A tryptophan stands out among the alanines, glutamates and glutamines on a helical face of our target, listed as recombinase RecA from Ursidibacter maritimus (possibly just one domain). The binder is a nanobody. Every structure and outcome here is computed, so all statements about binding are predictions rather than measurements.

Target sequence: MKKFLTVFALTAGFSANVMAADFPKVCEEYFELAAEWLEKSGQQGEVQKAALDVIKQQFAEVPKDAQEEACKQALVEIKKALGK

Starting nanobody: EVQLVESGGGLVQAGGSLRLSCAASGFEGDKYNMYWYRQAPGKEREWVAAISYSGSIHYADSVKGRFTISRDNSKNTVYLQMNSLKPEDTAVYYCNVLDLGPSVIMKFYWGQGTQVTVSS

A model of the two together, with the target as the first chain:
Amino acid sequence: MKKFLTVFALTAGFSANVMAADFPKVCEEYFELAAEWLEKSGQQGEVQKAALDVIKQQFAEVPKDAQEEACKQALVEIKKALGK
Amino acid sequence: EVQLVESGGGLVQAGGSLRLSCAASGFEGDKYNMYWYRQAPGKEREWVAAISYSGSIHYADSVKGRFTISRDNSKNTVYLQMNSLKPEDTAVYYCNVLDLGPSVIMKFYWGQGTQVTVSS
Repeated sequence: MKKFLTVFALTAGFSANVMAADFPKVCEEYFELAAEWLEKSGQQGEVQKAALDVIKQQFAEVPKDAQEEACKQALVEIKKALGK
Repeated sequence: EVQLVESGGGLVQAGGSLRLSCAASGFEGDKYNMYWYRQAPGKEREWVAAISYSGSIHYADSVKGRFTISRDNSKNTVYLQMNSLKPEDTAVYYCNVLDLGPSVIMKFYWGQGTQVTVSS
């Protein structure tokens, strides 16, 4: 019975390349602050990591120049939200 | 609710032109970036073009000089003018929006896609 869960769920969607995506420095700063924001919103540990990983996976599809521009903007908004 | 409505796809002969539209609604504010992606049969989805809310524009090398992205802020609509179409441009074209507005955490939205078929 456990074969169905193990075979299907574990191999379906994850790639080391997605998890190792190389983002611009301003984007890494944004993701650090996003993790802080999520933690203050009551999401911790594995939940915080999973939610942030989904965001990073989708964002990795954006080309590098557009990533940097988006992260500069997003940094402004999240710093305001965090009182920084 | 956020909605993306794509239109303008169809069948066209090689060398022809099409204009795709993506109308966005339900966003709070105007700080969202818009992208076009495409997926050809049997291939992975690939990015095609981007336009930021501030007006910065980017293209994939395979479409530079043939495709033009633009937006009409009064209609919250982005366009993809596709000229000199080739059979290799045959794909489902997807509108994708990155919302950077009042949401602190980035949020992505996808349209349902519109088919573009280029015949020889």

Numbering is sequential along each chain, with no antibody scheme. That tryptophan is the target's W37. The nanobody's CDR3 loop lies against it and the nearby Y30, while CDR2 faces the target's E69 and Q73. Substitutions are always in the nanobody, and each mutant is compared with its parent, the best design so far.

## Mutant 1: V104F+F108L

In CDR3, V104 rests against the target's W37, I78 and A81, and F108 against Q58, F59 and V62. The mutant comes out behind in the prediction. F104 adds target E77, but L108 reaches only Q58 and E61, and the framework's salt bridge from R45 to target E61 disappears. Those losses may outweigh the gain.

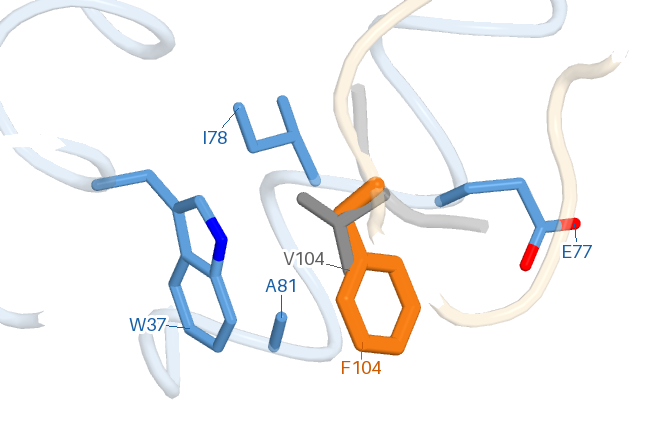
V104F beside target W37, E77, I78 and A81, with the old side chain gray, the new one orange and target residues blue. Dashes in these pictures mark polar contacts in a single prediction; the text counts only contacts that most of the models share.

## Mutant 2: Y35R+Y53G

Y35 in CDR1 touches target V62, and Y53 in CDR2 hydrogen-bonds to target Q73. Predicted affinity is far lower, and the model cannot place the nanobody reliably. Putting a charge beside a valine while removing a second ring may be too disruptive.

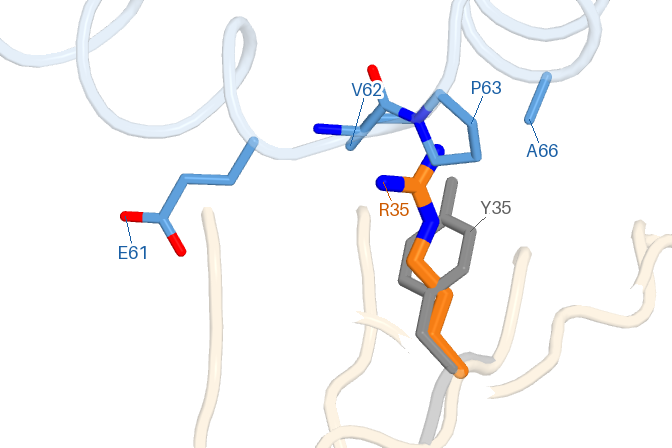
Y35R, laid onto the parent's pose, near target E61, V62, P63 and A66.

## Mutant 3: S103D+V104G

S103 has no steady contact, while V104 meets target W37, I78 and A81 and bonds to Y30 through its backbone. The pair is computed to be favorable and becomes the parent. D103 now lies against W37, G104 keeps the backbone bond, and CDR1 gains contacts with target Q73 and E77. Glycine's flexibility may let the loop settle differently.

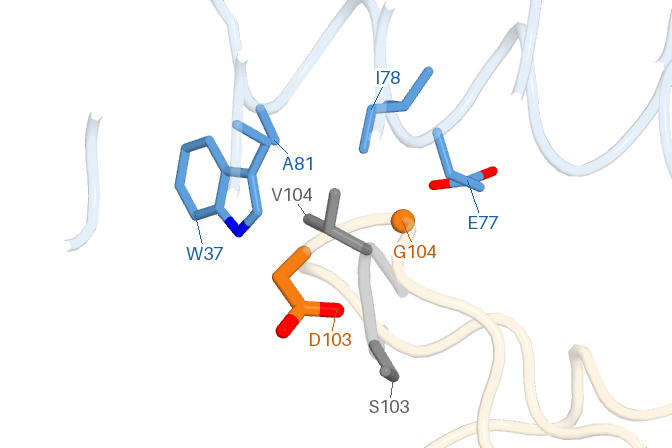
S103D and V104G with target W37, E77, I78 and A81.

## Mutant 4: Y53I+I105V

Y53 leans on target Q73, and I105 sits among target A34, W37, L38 and I78. The prediction is about level, so the parent stays. Both new side chains only graze the target, but D103 gains a hydrogen bond to W37, which may compensate.

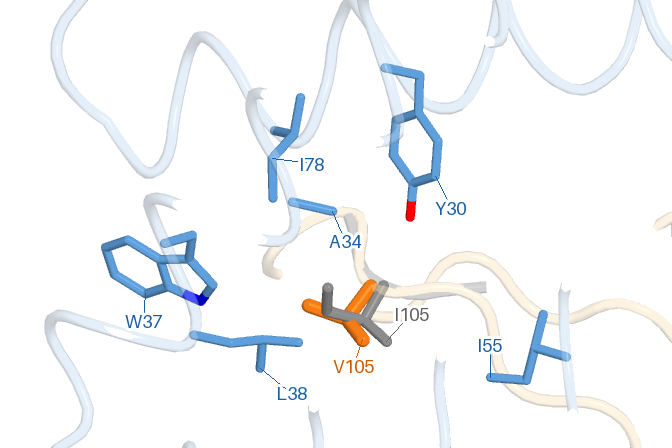
I105V among target Y30, A34, W37, L38, I55 and I78.

## Mutant 5: Y53N+S54G

Y53 contacts target Q73, and S54 hydrogen-bonds to target E69. Predicted affinity is essentially unchanged. N53 and G54 merely brush Q73, suggesting that neither the ring nor this hydroxyl is indispensable.

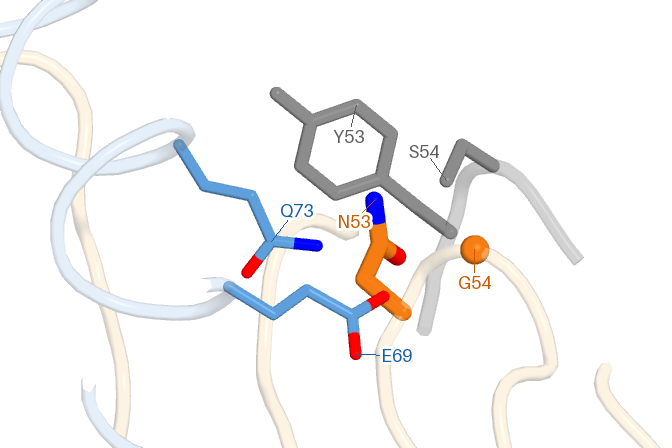
Y53N and S54G beside target E69 and Q73.

## Mutant 6: Y53H+S56D

Y53 lies along target Q73, while S56 donates another hydrogen bond to target E69. This mutant ties with the parent in the prediction. D56 brings like charge close to E69 and S54 loses its bond, but H53 hydrogen-bonds to Q73, perhaps offsetting the cost.

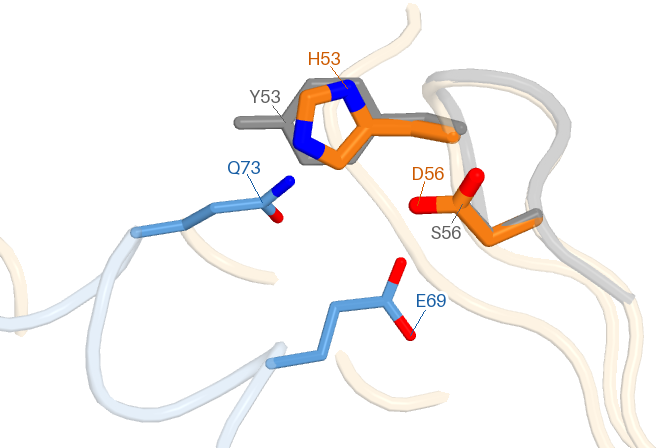
Y53H and S56D near target E69 and Q73, with the parent laid onto the new pose.

## Mutant 7: H58Y+I105M

H58 in CDR2 touches target D65, and I105 touches target A34, W37, L38 and I78. Predicted affinity is higher, and both substitutions carry forward. Y58 covers D65 and A66 and hydrogen-bonds to E69, while M105 keeps all its neighbors but I78. Tyrosine's longer reach is a plausible reason, though neither change is tested alone.

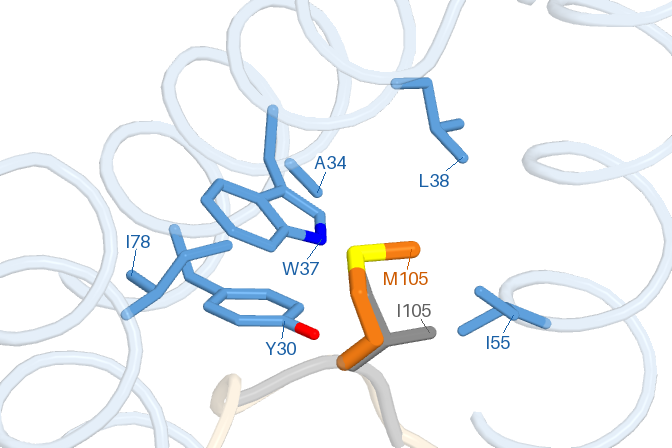
I105M among target Y30, A34, W37, L38, I55 and I78.

## Mutant 8: Y58R+L100G

Y58 spans target D65, A66 and E69, and L100 in CDR3 rests on target Q73 and A74. The combination is computed to be unfavorable. R58 forms salt bridges with both acids, but G100 has no steady contact. Exposed salt bridges often pay little, and may not make up for the missing leucine.

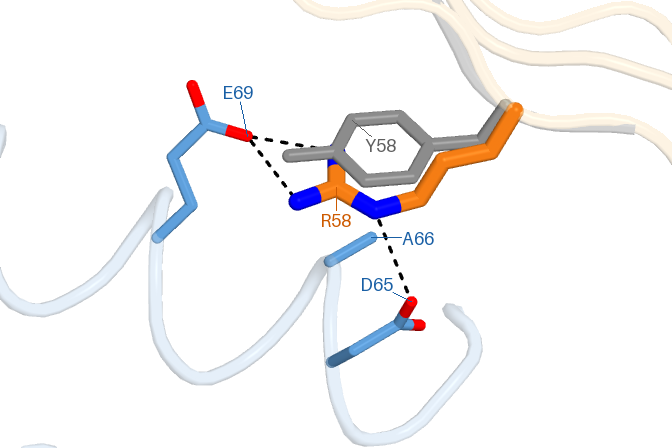
Y58R facing target D65, A66 and E69, with the parent laid onto the new pose.

## Mutant 9: K31Y+Y35F

K31 in CDR1 forms a salt bridge with target E77 but also sits near target K80, and Y35 touches target V62. The prediction hardly moves, and the parent stays. Y31 only skims target Q73, so an attraction and a repulsion vanish together, possibly cancelling. F35 holds V62 without a hydroxyl.

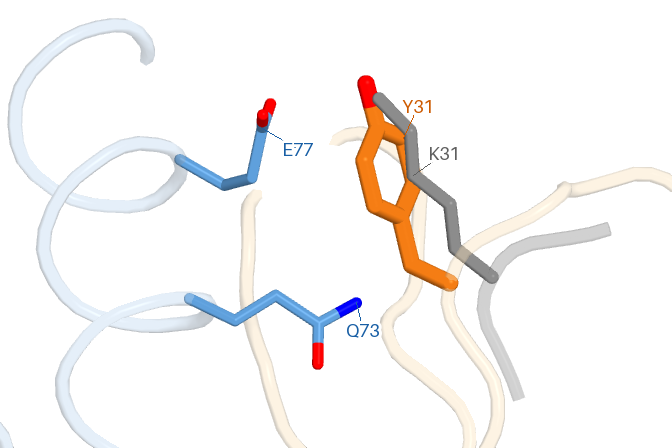
K31Y near target Q73 and E77, with the parent laid onto the new pose.

## Mutant 10: G104K+M106V

Both CDR3 residues make backbone hydrogen bonds to target Y30, and M106 also nestles against Y30, I55, F59 and C71. The mutant falls far behind in the prediction. The pose shifts, K104 has no steady contact, and V106 touches only I55. A short, branched valine probably cannot fill this hydrophobic pocket, and the lysine may also disturb the loop.

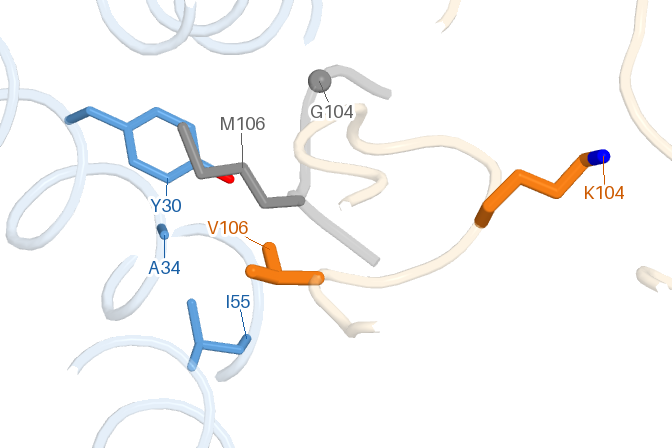
G104K and M106V near target Y30, A34 and I55, with the parent laid onto the new pose.

## Mutant 11: S54G+F108S

S54 bonds to target E69, and F108 covers target I55, Q58 and F59. Predicted affinity is lower. G54 loses its contact, while S108 keeps I55 and hydrogen-bonds to Q58 but gives up F59. Since S54G was tolerated in mutant 5, the missing phenyl ring is the likelier cause.

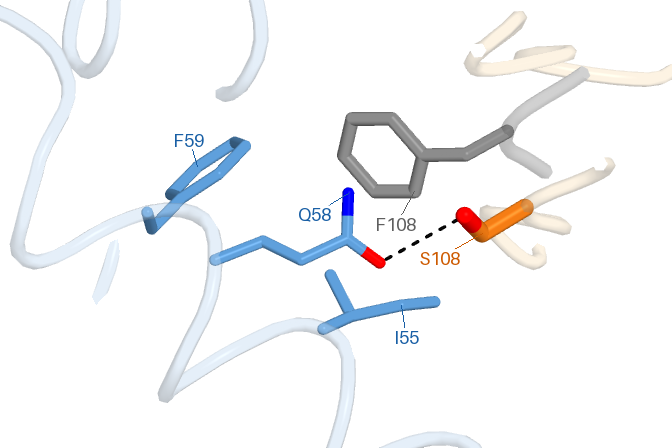
F108S beside target I55, Q58 and F59.

## Mutant 12: N33I+F108S

N33 in CDR1 hydrogen-bonds to target Q73, and F108 lies over target I55, Q58 and F59. This pair comes out behind in the prediction. I33 trades its bond for contact with target A70, and S108 retains only a bond to Q58. Serine again looks like a poor replacement for a large nonpolar side chain.

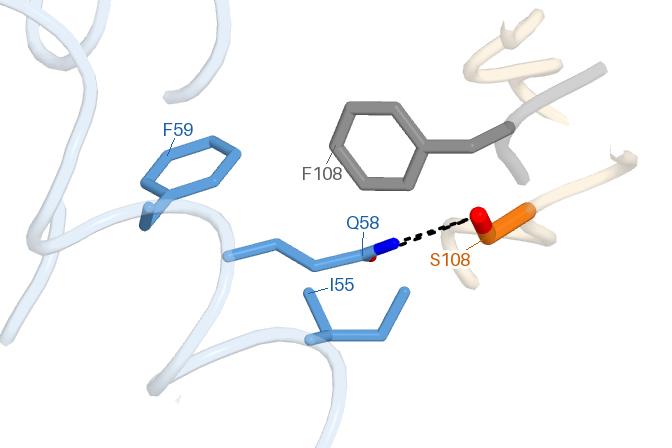
F108S with target I55, Q58 and F59.

## Mutant 13: Y35K+Y53K

The two tyrosines touch target V62 and Q73, respectively. The change is computed to be unfavorable. The lysines keep those contacts, but K31 loses its salt bridge to target E77. Position 53 has accepted varied side chains, so suspicion falls more on a charge beside the nonpolar V62.

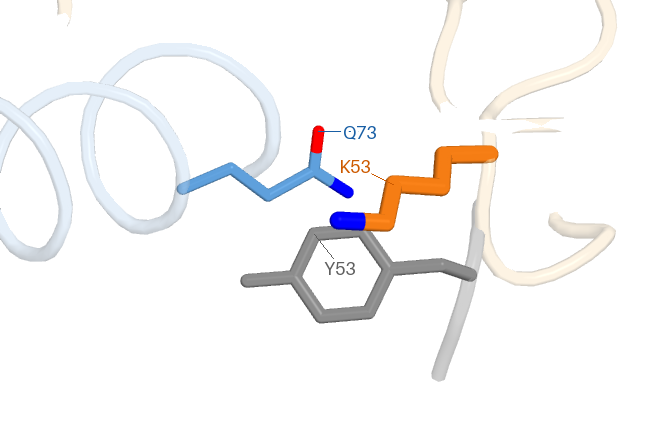
Y53K beside target Q73.

## Mutant 14: S52R+N96W

S52 in CDR2 hydrogen-bonds to target E69, while N96 in CDR3 has no steady contact. Predicted affinity drops. W96 reaches target V62, but R52 lies against E69 without a salt bridge, and S54 and S56 lose their bonds to it too. The added bulk probably breaks up the serine cluster.

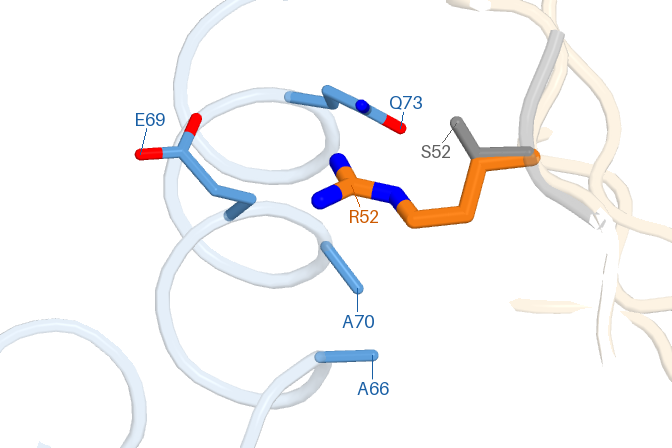
S52R near target A66, E69, A70 and Q73, with the parent laid onto the new pose.

## Mutant 15: S52P+G101T

S52 bonds to target E69, and G101 in CDR3 makes no lasting contact. The prediction puts this mutant behind. P52 touches E69 but cannot donate a hydrogen bond, and T101 just grazes target E77. Either the lost bond or stiffer loops could be responsible.

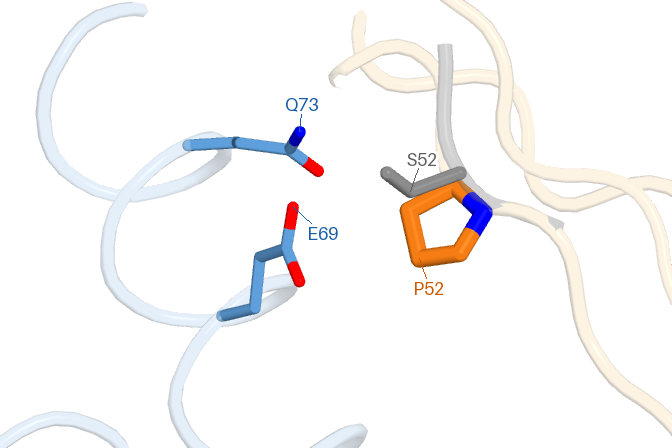
S52P beside target E69 and Q73.

## Mutant 16: Y35M+S54R

Y35 contacts target V62, and S54 bonds to target E69. Predicted affinity is lower than the parent's. M35 makes only faint contact with V62, as does R54 with E69 and Q73. Opposite charge alone seems insufficient at E69, and losing the ring at 35 may also hurt.

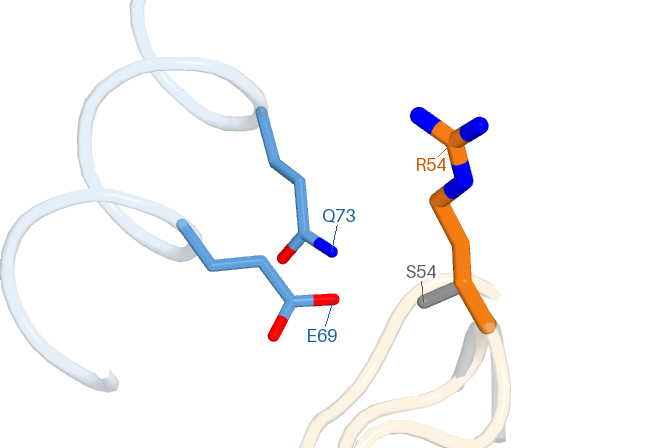
S54R near target E69 and Q73.

## Mutant 17: Y32R+M106Y

Y32 in CDR1 has no steady contact, while M106 sits among target Y30, I55, F59 and C71. The mutant comes out ahead in the prediction and becomes the parent. Y106 gives up the backbone bond to Y30, but lies against F59, A70 and A74 and hydrogen-bonds to Q73 and the A70 backbone. A ring with a polar tip seems well suited to this pocket and its rim. R32 stays off the target, though an indirect contribution is possible.

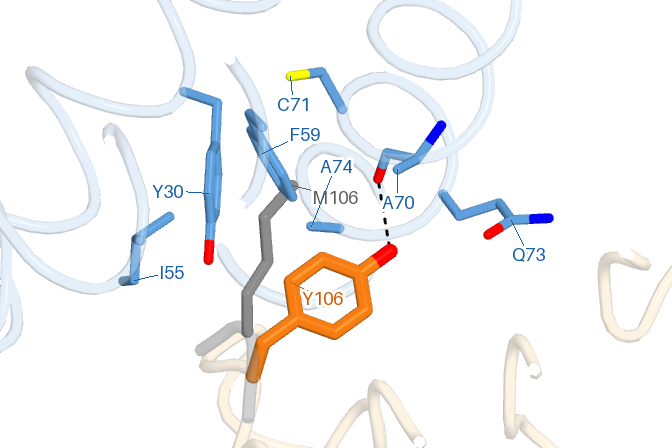
M106Y among target Y30, I55, F59, A70, C71, Q73 and A74.

## Mutant 18: Y35F+L100Y

Y35 touches target V62, and L100 lies along target Q73, A74 and E77. The pair is computed to be strongly unfavorable, with no trustworthy placement on the target. Y35F was tolerated in mutant 9, so tyrosine at 100 is the likelier problem, perhaps too bulky beside the new Y106.

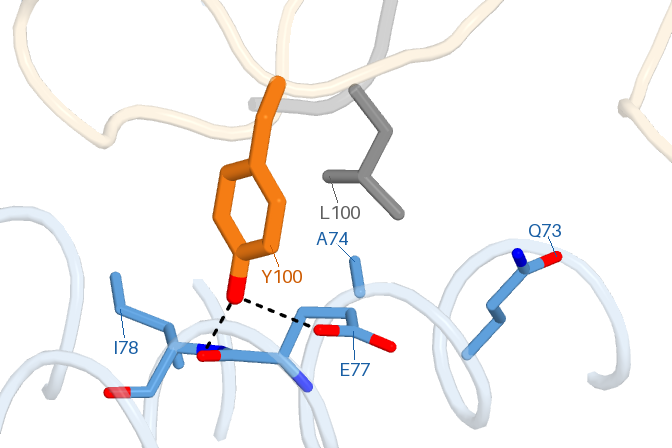
L100Y near target Q73, A74, E77 and I78.

## What this target wants

The best design is mutant 17, which carries Y32R+H58Y+S103D+V104G+I105M+M106Y. Its modelled interface is confident, and its predicted affinity is far higher than the starting nanobody's.

Final sequence: EVQLVESGGGLVQAGGSLRLSCAASGFEGDKRNMYWYRQAPGKEREWVAAISYSGSIYYADSVKGRFTISRDNSKNTVYLQMNSLKPEDTAVYYCNVLDLGPDGMYKFYWGQGTQVTVSS

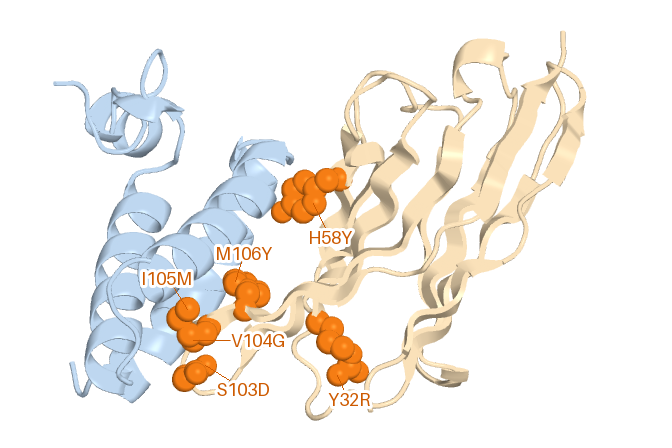
The final complex, with the target pale blue, the nanobody pale orange and side chains that differ from the start as orange spheres.

Substitutions came in pairs, so single-position preferences are inferences. In CDR3, the predictions favor aspartate and glycine at 103 and 104 beside target W37 and Y30, and a nonpolar residue at 105 against W37 and L38. They favor tyrosine at 106 between target F59 and Q73, phenylalanine at 108 over I55 and Q58, and leucine at 100 along A74.

Around target E69, they favor small hydrogen-bond donors, especially serine at 52, joined by tyrosine at 58. An aromatic ring at 35 suits target V62, while position 53 is fairly permissive.

The predictions argue against shrinking 106 or 108, glycine or tyrosine at 100, positive charge at 35, and introducing arginine simply because the target has an acid nearby.